Student: The target is an archaeal acylphosphatase: MIRAHVIFEGKVQGVYFRAFVKKISDEMGINGWVKNLSDGNVEAVFEGEKDIVEKVIERCSTEHPRAIVRNTKISWEEPEHIIGFEIKY

The starting design is an antibody Fv: VH: QVQLPESGPRLVKPSETLSLTCSVSGEPVDSKDALWTWIRQHPGKGLEWIGNILGITFTIYSPSLKTRLTISIDTSKNQFYLRLNSATAADTAVYYCARGRLPETPGGEGHFYIEVWGQGTTVTVSS VL: DIVMTQSPLSLPVTPGEPASISCRSSQSLLDSNGENLLDWYLQKPGQSPQLLIYLGSNRASGVPDRFSGSGSGTYFTLKISRVEAEDVGVYYCMQIEYEQPTFGQGTKVEIK

Structure prediction before any mutation:
């Protein structure tokens, strides 16, 4: 069980990117949340097994049909044991 | 001009699958700013969003329908589809396909508007 | 879920007079960039819906300037400065801020 705090940078707002992150996380059983930042980037937290969390981050960074993720900043943190995956507004 | 005729059976028996096709003309179905959408309107009622598809595989479904719902695209035929399994009388409605526009500027999720609507096709689910 | 509430549900009008329709959302529709994520549609009798206003206040192409949208956050208004006979139909607001788009229940505008 690990926690990743992630900033997705690029053209990631206004393209249903948060919905995409939730879809991938739900499919892979990863808990956490995602929200838009005022600077145009997207912030997320992922909690789960390390290999699965890393795969979720990779898929979110590369598989969205419209978003352009230019950079992905990852910080590893102590788990808070979040239940479910939520889009924050 | 973009045109979106809907087609498919107008009568569906309960428990069977409701299947509709939207034929897109005037632009490719894989246009970058298009969010292809299904919306329905029950008899004498308002509008209900069913779901969207972005790209080939990224679908967003209404939570009340998502267990029965599939939306897909065929780029070679320039069409997108609605399949709704296990139909009931509550699925009787006029079904619209639509083109949603994703603005190029930033904003929140669901940041689109529906700029083109099909003509609508009535589907009745009845024995 | 976001609840969109329109008022009035029925609006009889006389041609040449102004009309006003309100739409209230259960949560704010302002995004992080200050955009109001609300659209207005008109469904004329026997027709498919058509876009009137997007992002709170922007008129769609071909929409006459007698239509205007205003409001912010949770309360929005569509105004028709001088109603014409062709403006009859059902007006819907739709929120687009949250993952699931939600329509209001509609406001029927008809000539009295």
């Amino acid at each position: 069980m690990i926690r990743a705090h992630v900033i997705f940078e690029g053209k990631v707002q206004g393209v249903y990117f948060r919905a995409f992150v939730k879809k991938i996380s739900d499919e892979m059983g990863i808990n956490g949340w995602v929200k838009n930042l005022s600077d145009g980037n997207v912030e997320a937290v992922f909690e789960g097994e390390k290999d699965i969390v890393e795969k979720v981050i990779e898929r979110c960074s590369t598989e969205h049909p419209r978003a352009i993720v230019r950079n992905t900043k990852i910080s590893w943190e102590e788990p808070e044991h979040i239940i479910g995956f939520e889009i924050k507004y | 001009q973009v045109q979106l005729p809907e087609s498919g059976p107008r009568l569906v028996k309960p428990s069977e699958t409701l299947s509709l096709t939207c034929s897109v003309s005037g632009e490719p179905v894989d246009s970058k700013d298009a969010l292809w959408t299904w919306i329905r309107q029950h008899p004498g009622k308002g509008l209900e969003w069913i779901g969207n598809i972005l790209g080939i595989t990224f679908t967003i479904y209404s939570p009340s329908l998502k267990t029965r719902l599939t939306i897909s695209i065929d780029t070679s035929k320039n069409q997108f589809y609605l399949r709704l399994n296990s139909a009931t009388a509550a699925d009787t409605a006029v079904y619209y396909c639509a083109r949603g526009r994703l603005p190029e500027t930033p904003g929140g999720e669901g940041h689109f508007y529906i700029e083109v609507w099909g003509q609508g096709t009535t589907v009745t689910v009845s024995s | 879920d976001i609840v969109m509430t329109q008022s009035p549900l029925s609006l009889p009008v006389t041609p040449g007079e102004p009309a006003s329709i309100s739409c209230r959302s259960s949560q704010s529709l302002l995004d992080s960039n200050g955009e109001n994520l609300l659209d207005w549609y008109l469904q004329k009798p026997g027709q498919s819906p058509q876009l009137l206003i997007y992002l709170g206040s922007n008129r769609a192409s071909g929409v006459p300037d007698r239509f205007s949208g205003s409001g912010s956050g949770t309360y929005f208004t569509l105004k028709i400065s001088r109603v014409e006979a062709e403006d009859v139909g059902v007006y819907y607001c739709m929120q687009i801020e949250y993952e699931q788009p939600t329509f209001g229940q509609g406001t029927k505008v008809e000539i009295k």

How does it sit?

Tutor: Every structure and effect here is a prediction, and none rests on a binding measurement. Numbering is sequential along each chain; antibody residues are marked heavy or light, and the rest are the target's.

Heavy Leu35, Phe58, Ile60 and Phe112 surround the target's Tyr16, and heavy Asn52 hydrogen-bonds to it. Heavy Glu109 forms a salt bridge with Arg18, while light CDR3 lies against Ala19, Ile87 and Tyr89.

Student: What about heavy F58M with light E97L+P101Y? Heavy Phe58 contacts Tyr16, Ala19, Phe20, Lys23, His64 and Pro65. Light Glu97 meets Tyr89, and light Pro101 has no consistent partner.

Tutor: That is a large predicted loss, and the variant cannot be placed reliably. Flexible methionine may fill the site less well than a flat ring, though the light replacements could also be responsible.

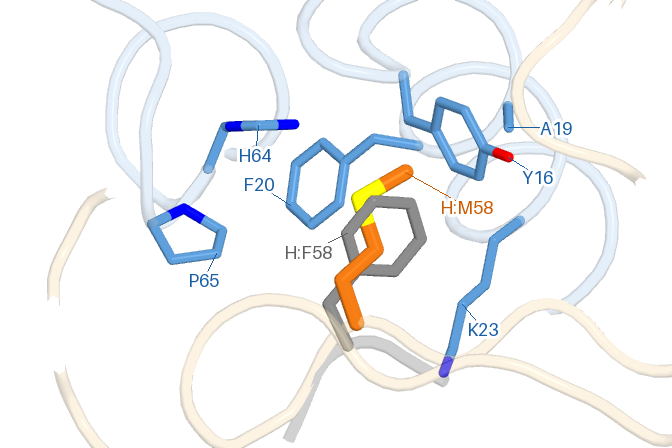
Heavy F58M laid onto the earlier pose near Tyr16, Phe20 and Lys23, with the old side chain gray, the new one orange and target residues blue. Throughout, dashed lines are the polar contacts of just the one model drawn; the description keeps to bonds found in a majority of the models.

Student: And heavy L35I+G55A? Heavy Leu35 rests on Tyr16, and heavy Gly55 grazes Pro65.

Tutor: The pair is expected to hurt, and no clear pose emerges. Isoleucine's branch near the backbone or alanine's added methyl may fit poorly.

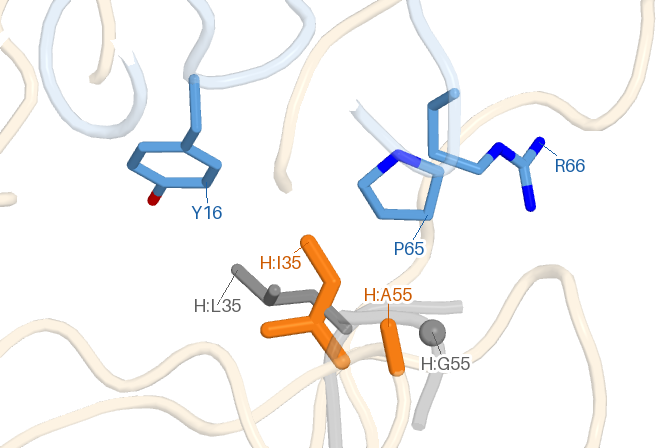
Heavy L35I+G55A with Tyr16, Pro65 and Arg66.

Student: What does heavy G110F+H111F do? Heavy Gly110 only brushes Tyr16, and heavy His111 brushes Gly14.

Tutor: It is predicted to bind better and becomes the working design. The pose shifts: heavy Phe110 lies against Lys11, Gly14, Val15 and Arg66, with a backbone-to-backbone hydrogen bond to Gln13, while heavy Phe111 just skims Gly14. Heavy Leu102 takes over from heavy Lys32 in bonding to Arg66, and heavy Glu109 leaves Tyr16. Covering the target loop with a ring plausibly helps, but neither replacement appears alone.

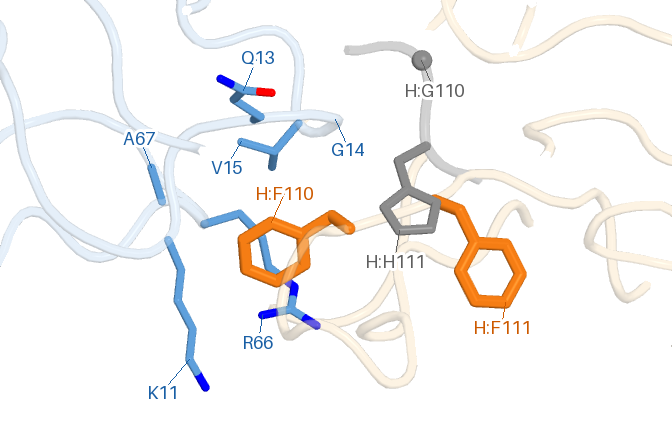
Heavy G110F+H111F near Lys11, Gln13, Val15 and Arg66, with the old binder laid onto the new pose.

Student: Take heavy T57D+F58E+E109Q. Heavy Thr57 grazes Lys23, heavy Phe58 covers Tyr16, Ala19, Phe20, Lys23 and Pro65, and heavy Glu109 now meets Gln13.

Tutor: This variant is predicted to bind far worse, with no dependable placement. Putting a carboxylate into a largely nonpolar site is probably costly, although the other replacements may contribute.

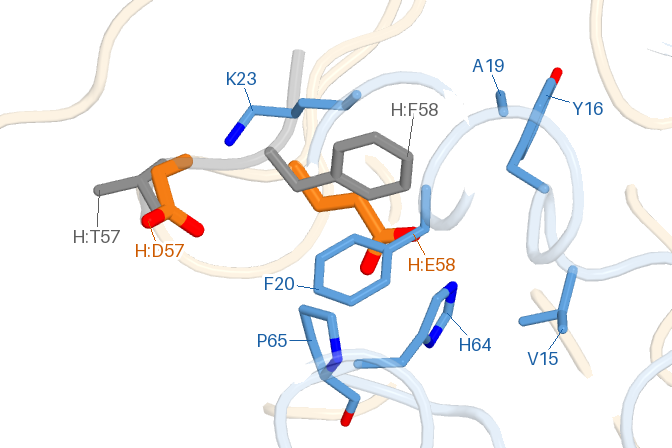
Heavy T57D+F58E laid onto the earlier pose near Tyr16, Phe20 and Lys23.

Student: How about light D31N+Y98R? Light Asp31 has no regular contact, and light Tyr98 leans on Tyr89.

Tutor: A predicted gain, so both are carried forward. Light Arg98 still leans on Tyr89, and light Asn31 remains unengaged. Light Glu99 trades a hydrogen bond to Ala19 for one to Tyr89, heavy Leu102 settles against Val15 and Tyr16, and heavy Phe58 leaves Pro65. These adjustments or the less negative charge might explain it.

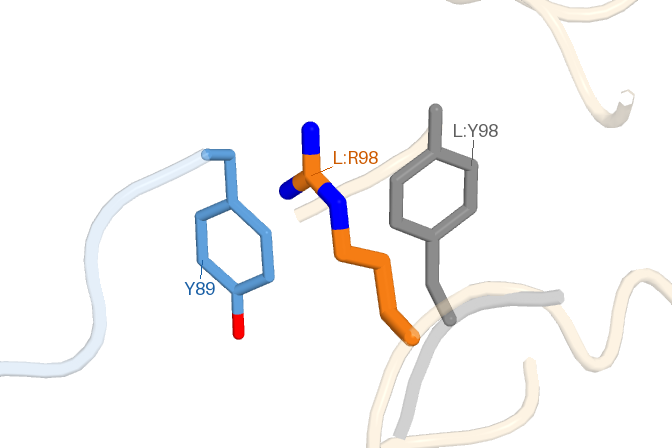
Light Y98R beside Tyr89.

Student: And heavy L102R with light E99Q? Heavy Leu102 touches Val15 and Tyr16, and its backbone bonds to Arg66. Light Glu99 contacts Tyr16, salt-bridges Arg18 and hydrogen-bonds to Tyr89.

Tutor: Together they are expected to hurt badly, and the pose becomes uncertain. One puts charge at a nonpolar contact and the other removes the charge paired with Arg18, so either could be the cause.

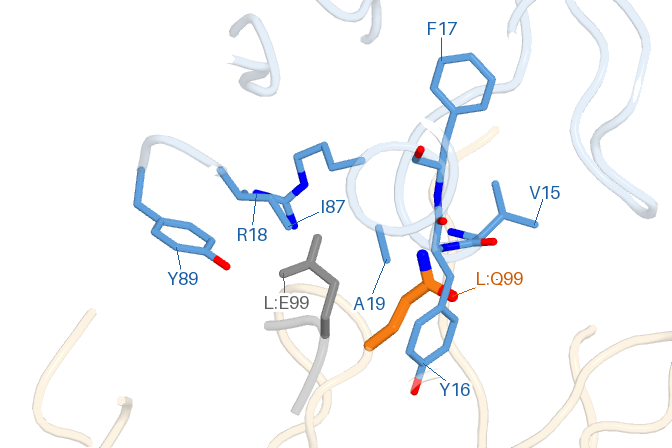
Light E99Q laid onto the earlier pose near Tyr16, Arg18 and Tyr89.

Student: What of heavy L102K+F110L? Heavy Leu102 has those same contacts, and heavy Phe110 covers Lys11, Gly14 and Val15 while bonding to Gln13.

Tutor: The predicted loss is large. There is no trustworthy pose, but a charged lysine and a smaller leucine might both weaken the packing around Val15.

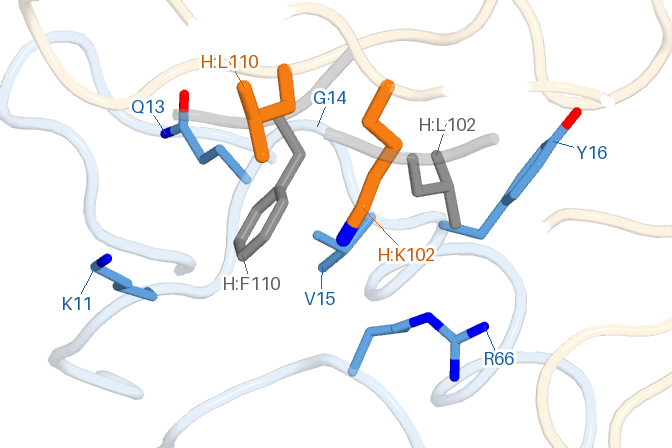
Heavy L102K+F110L with Lys11, Gly14, Val15 and Tyr16.

Student: Consider heavy G55A with light S32R. Heavy Gly55 skims Pro65, and light Ser32 sits against Ser38.

Tutor: That is predicted to bind much worse. Heavy Ala55 presses on Pro65, light Arg32 reaches Asp39 and Gly40, and heavy Phe110 loses its bond to Gln13. Added bulk may nudge the antibody out of register, so new contacts need not mean a better fit.

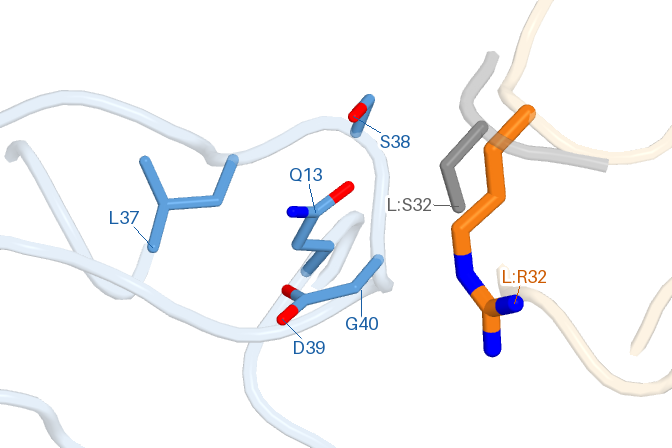
Light S32R with Ser38, Asp39 and Gly40.

Student: What about heavy F58Y with light R98W? Heavy Phe58 contacts Tyr16, Ala19, Phe20 and Lys23, and light Arg98 contacts Tyr89.

Tutor: They bring a large predicted loss and leave the placement unresolved. The added hydroxyl or the bulky tryptophan may be hard to accommodate.

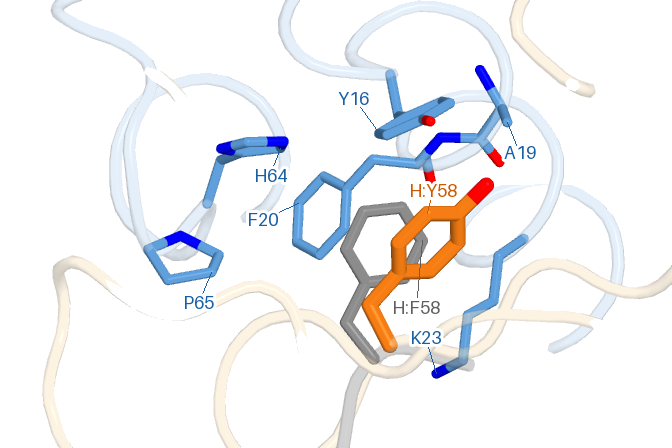
Heavy F58Y with Tyr16, Ala19, Phe20 and Lys23.

Student: And heavy I60V+E109D? Heavy Ile60 rests on Tyr16, while heavy Glu109 now only grazes Gln13 and Gly40.

Tutor: Predicted binding is about the same, so the working design stays. Heavy Val60 still reaches Tyr16, heavy Asp109 brushes Gln13, and heavy Asn52 regains its hydrogen bond to Tyr16. Both positions seem to tolerate shortening.

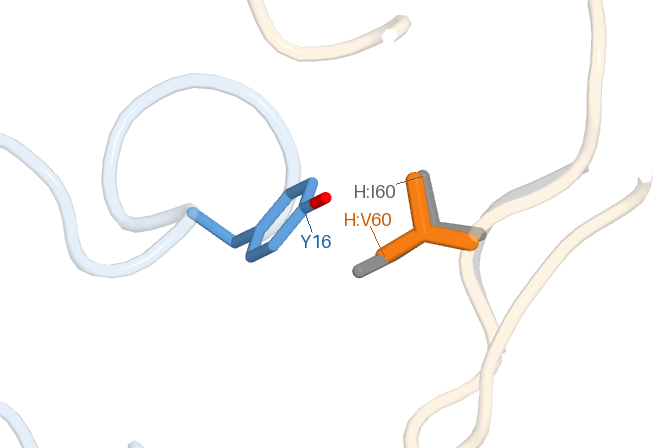
Heavy I60V beside Tyr16.

Student: How does heavy N52L+F110L fare? Heavy Asn52 is just within reach of Tyr16, and heavy Phe110 holds Lys11, Gln13, Gly14 and Val15.

Tutor: It is predicted to bind worse. Heavy Leu52 packs against Tyr16, but heavy Leu35 and Leu102 lose that contact. Heavy Leu110 meets Val15 and Arg66, without the Gln13 bond. Leucine may cover too little of the loop, or the reshuffling around Tyr16 may be costly.

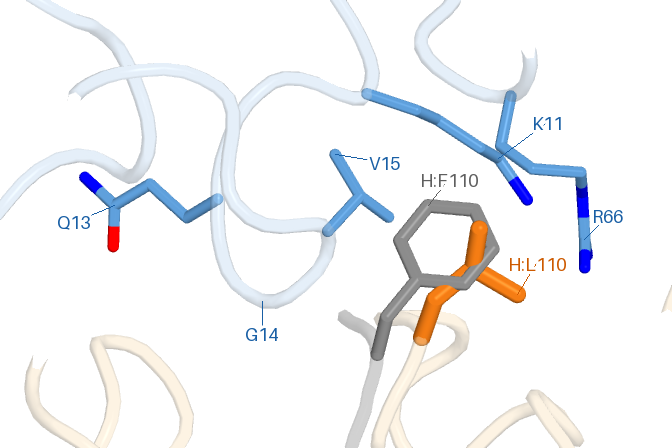
Heavy F110L with Lys11, Gln13, Val15 and Arg66.

Student: Take heavy D33Q+L35F+G55R. Heavy Asp33 brushes Arg66, heavy Leu35 lies on Tyr16, and heavy Gly55 grazes Pro65.

Tutor: These are expected to hurt greatly, and no reliable pose results. Each enlarges a side chain, so crowding is a reasonable guess.

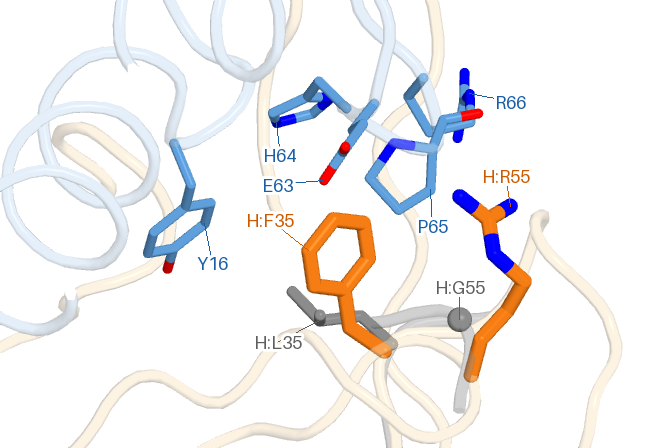
Heavy L35F+G55R laid onto the earlier pose near Tyr16, Pro65 and Arg66.

Student: What if heavy F58Y comes with light S32N? Heavy Phe58 sits among Tyr16, Ala19, Phe20 and Lys23, and light Ser32 touches Ser38.

Tutor: The result is a large predicted loss. Heavy Tyr58 hydrogen-bonds to the backbone of Tyr16 and Phe20, and light Asn32 to Gln13 and the Leu37 backbone. However, the ring leaves Ala19, and heavy Leu102 leaves Tyr16. The new bonds may not repay the cost of stripping water from polar groups.

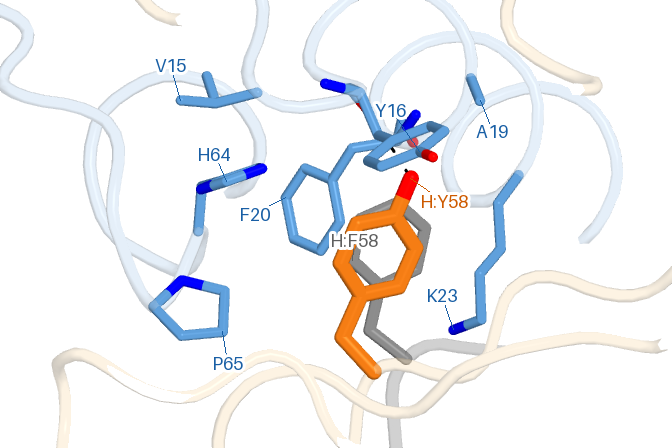
Heavy F58Y with Tyr16, Phe20, His64 and Pro65.

Student: And heavy S31N+I60V+L102I? Heavy Ser31 has no lasting contact, heavy Ile60 meets Tyr16, and heavy Leu102 touches Val15 and Tyr16 and bonds to Arg66.

Tutor: This set is expected to help and joins the working design. Heavy Asn31 stays unengaged, heavy Val60 keeps Tyr16, and heavy Ile102 keeps Val15 and the Arg66 bond. Heavy Asp33 gains a salt bridge to Arg66, and heavy Asn52 a hydrogen bond to Tyr16. Subtle repacking may let those polar pairs form, though no single replacement can be credited.

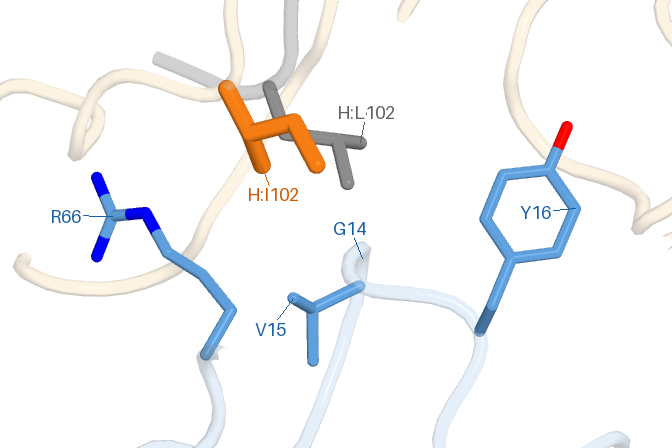
Heavy L102I with Val15, Tyr16 and Arg66.

Student: What about heavy F58W+F110M+F111Y? Heavy Phe58 contacts Tyr16, Ala19, Phe20 and Lys23. Heavy Phe110 holds Lys11, Gln13 through Val15, and Arg66, while heavy Phe111 skims Gly14.

Tutor: The variant is predicted to bind far worse and has no settled pose. Tryptophan may be too large for its site, and methionine lacks the flat face that covers the loop.

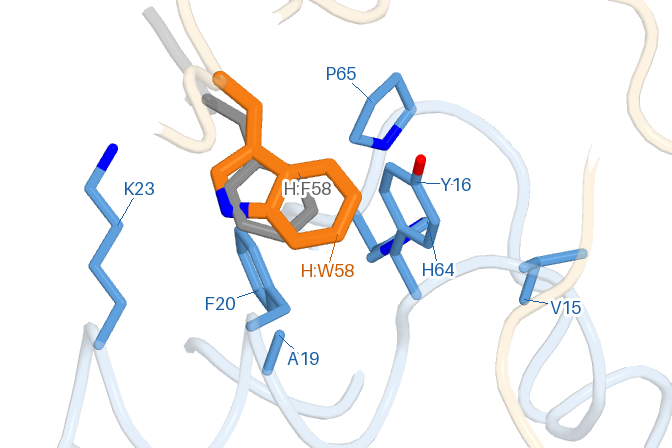
Heavy F58W laid onto the earlier pose near Tyr16, Phe20 and Lys23.

Student: And heavy K32R with light N58K? Heavy Lys32 grazes Arg66, and light Asn58 has no consistent target partner.

Tutor: Essentially no change is predicted, and neither is kept. Heavy Arg32 brushes Pro65 and Arg66, light Lys58 remains unengaged, and heavy Phe58 regains Pro65. Both replacements may be too peripheral to matter much.

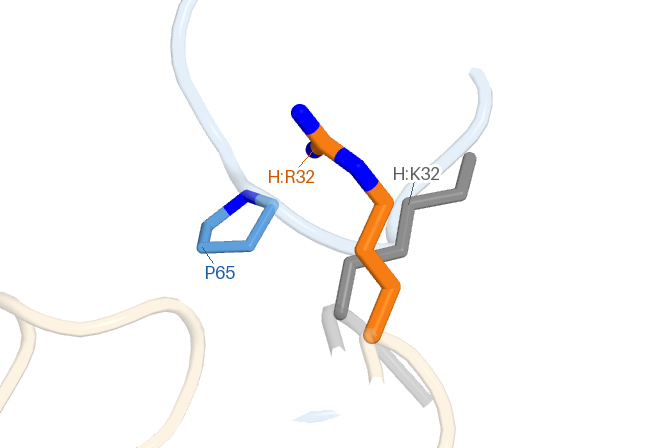
Heavy K32R beside Pro65.

Student: What does heavy K32R+P103L do? Heavy Lys32 and heavy Pro103 each just reach Arg66.

Tutor: It gives a predicted gain, and both are kept. Heavy Arg32 skims Pro65 and Arg66, heavy Leu103 has no stable contact, and heavy Ile102 now packs against Arg66 instead of hydrogen-bonding to it. The contacts do not explain the gain; removing proline might let the loop relax.

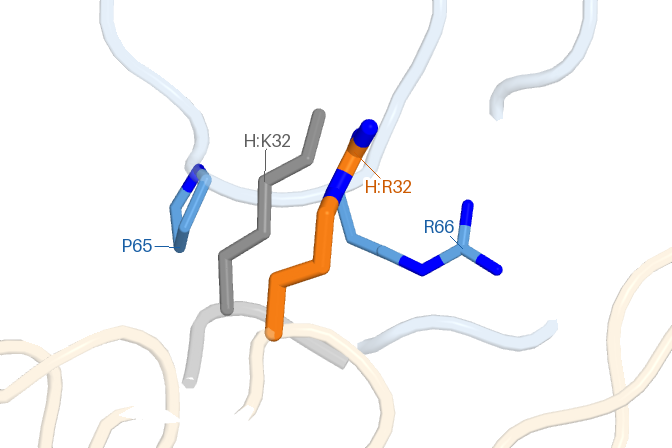
Heavy K32R with Pro65 and Arg66.

Student: Which design comes out best overall?

Tutor: That one, which is predicted to bind far better than the start and has a confidently modelled interface. It carries heavy S31N+K32R+I60V+L102I+P103L+G110F+H111F and light D31N+Y98R.

Its sequence is: VH: QVQLPESGPRLVKPSETLSLTCSVSGEPVDNRDALWTWIRQHPGKGLEWIGNILGITFTVYSPSLKTRLTISIDTSKNQFYLRLNSATAADTAVYYCARGRILETPGGEFFFYIEVWGQGTTVTVSS VL: DIVMTQSPLSLPVTPGEPASISCRSSQSLLNSNGENLLDWYLQKPGQSPQLLIYLGSNRASGVPDRFSGSGSGTYFTLKISRVEAEDVGVYYCMQIEREQPTFGQGTKVEIK

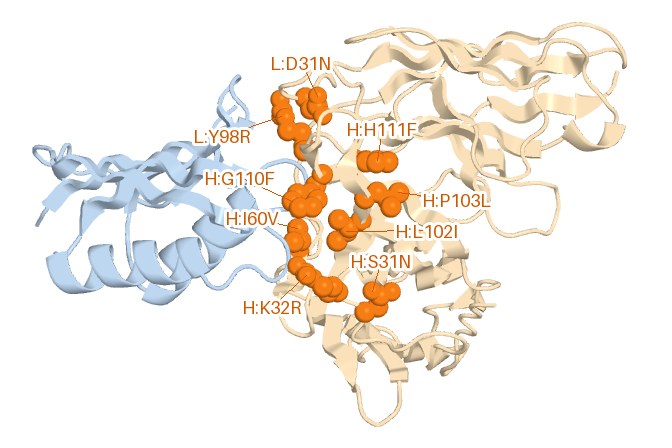
The whole final complex, with the target pale blue, the binder pale orange and side chains that differ from the start as orange spheres.

Student: So what does this target want from a binder?

Tutor: The predictions favor two phenylalanines: heavy Phe58 against Tyr16 and the helix bearing Ala19, Phe20 and Lys23, and heavy Phe110 across Lys11, Gly14 and Val15. Around Tyr16 they favor heavy Leu35 and Phe112, valine or isoleucine at heavy 60, and a hydrogen bond from heavy Asn52. Val15 suits an aliphatic side chain at heavy 102. Acids meet the target's basic residues, pairing heavy Asp33 with Arg66, heavy Glu104 with Lys11, and light Glu99 with Arg18.

Because the replacements come in groups, individual blame is uncertain. Still, the predictions argue against replacing either of those two phenylalanines, even with another aromatic at heavy 58. They also disfavor positive charge at heavy 102, neutralizing light Glu99, and adding bulk at heavy Gly55 or light Ser32.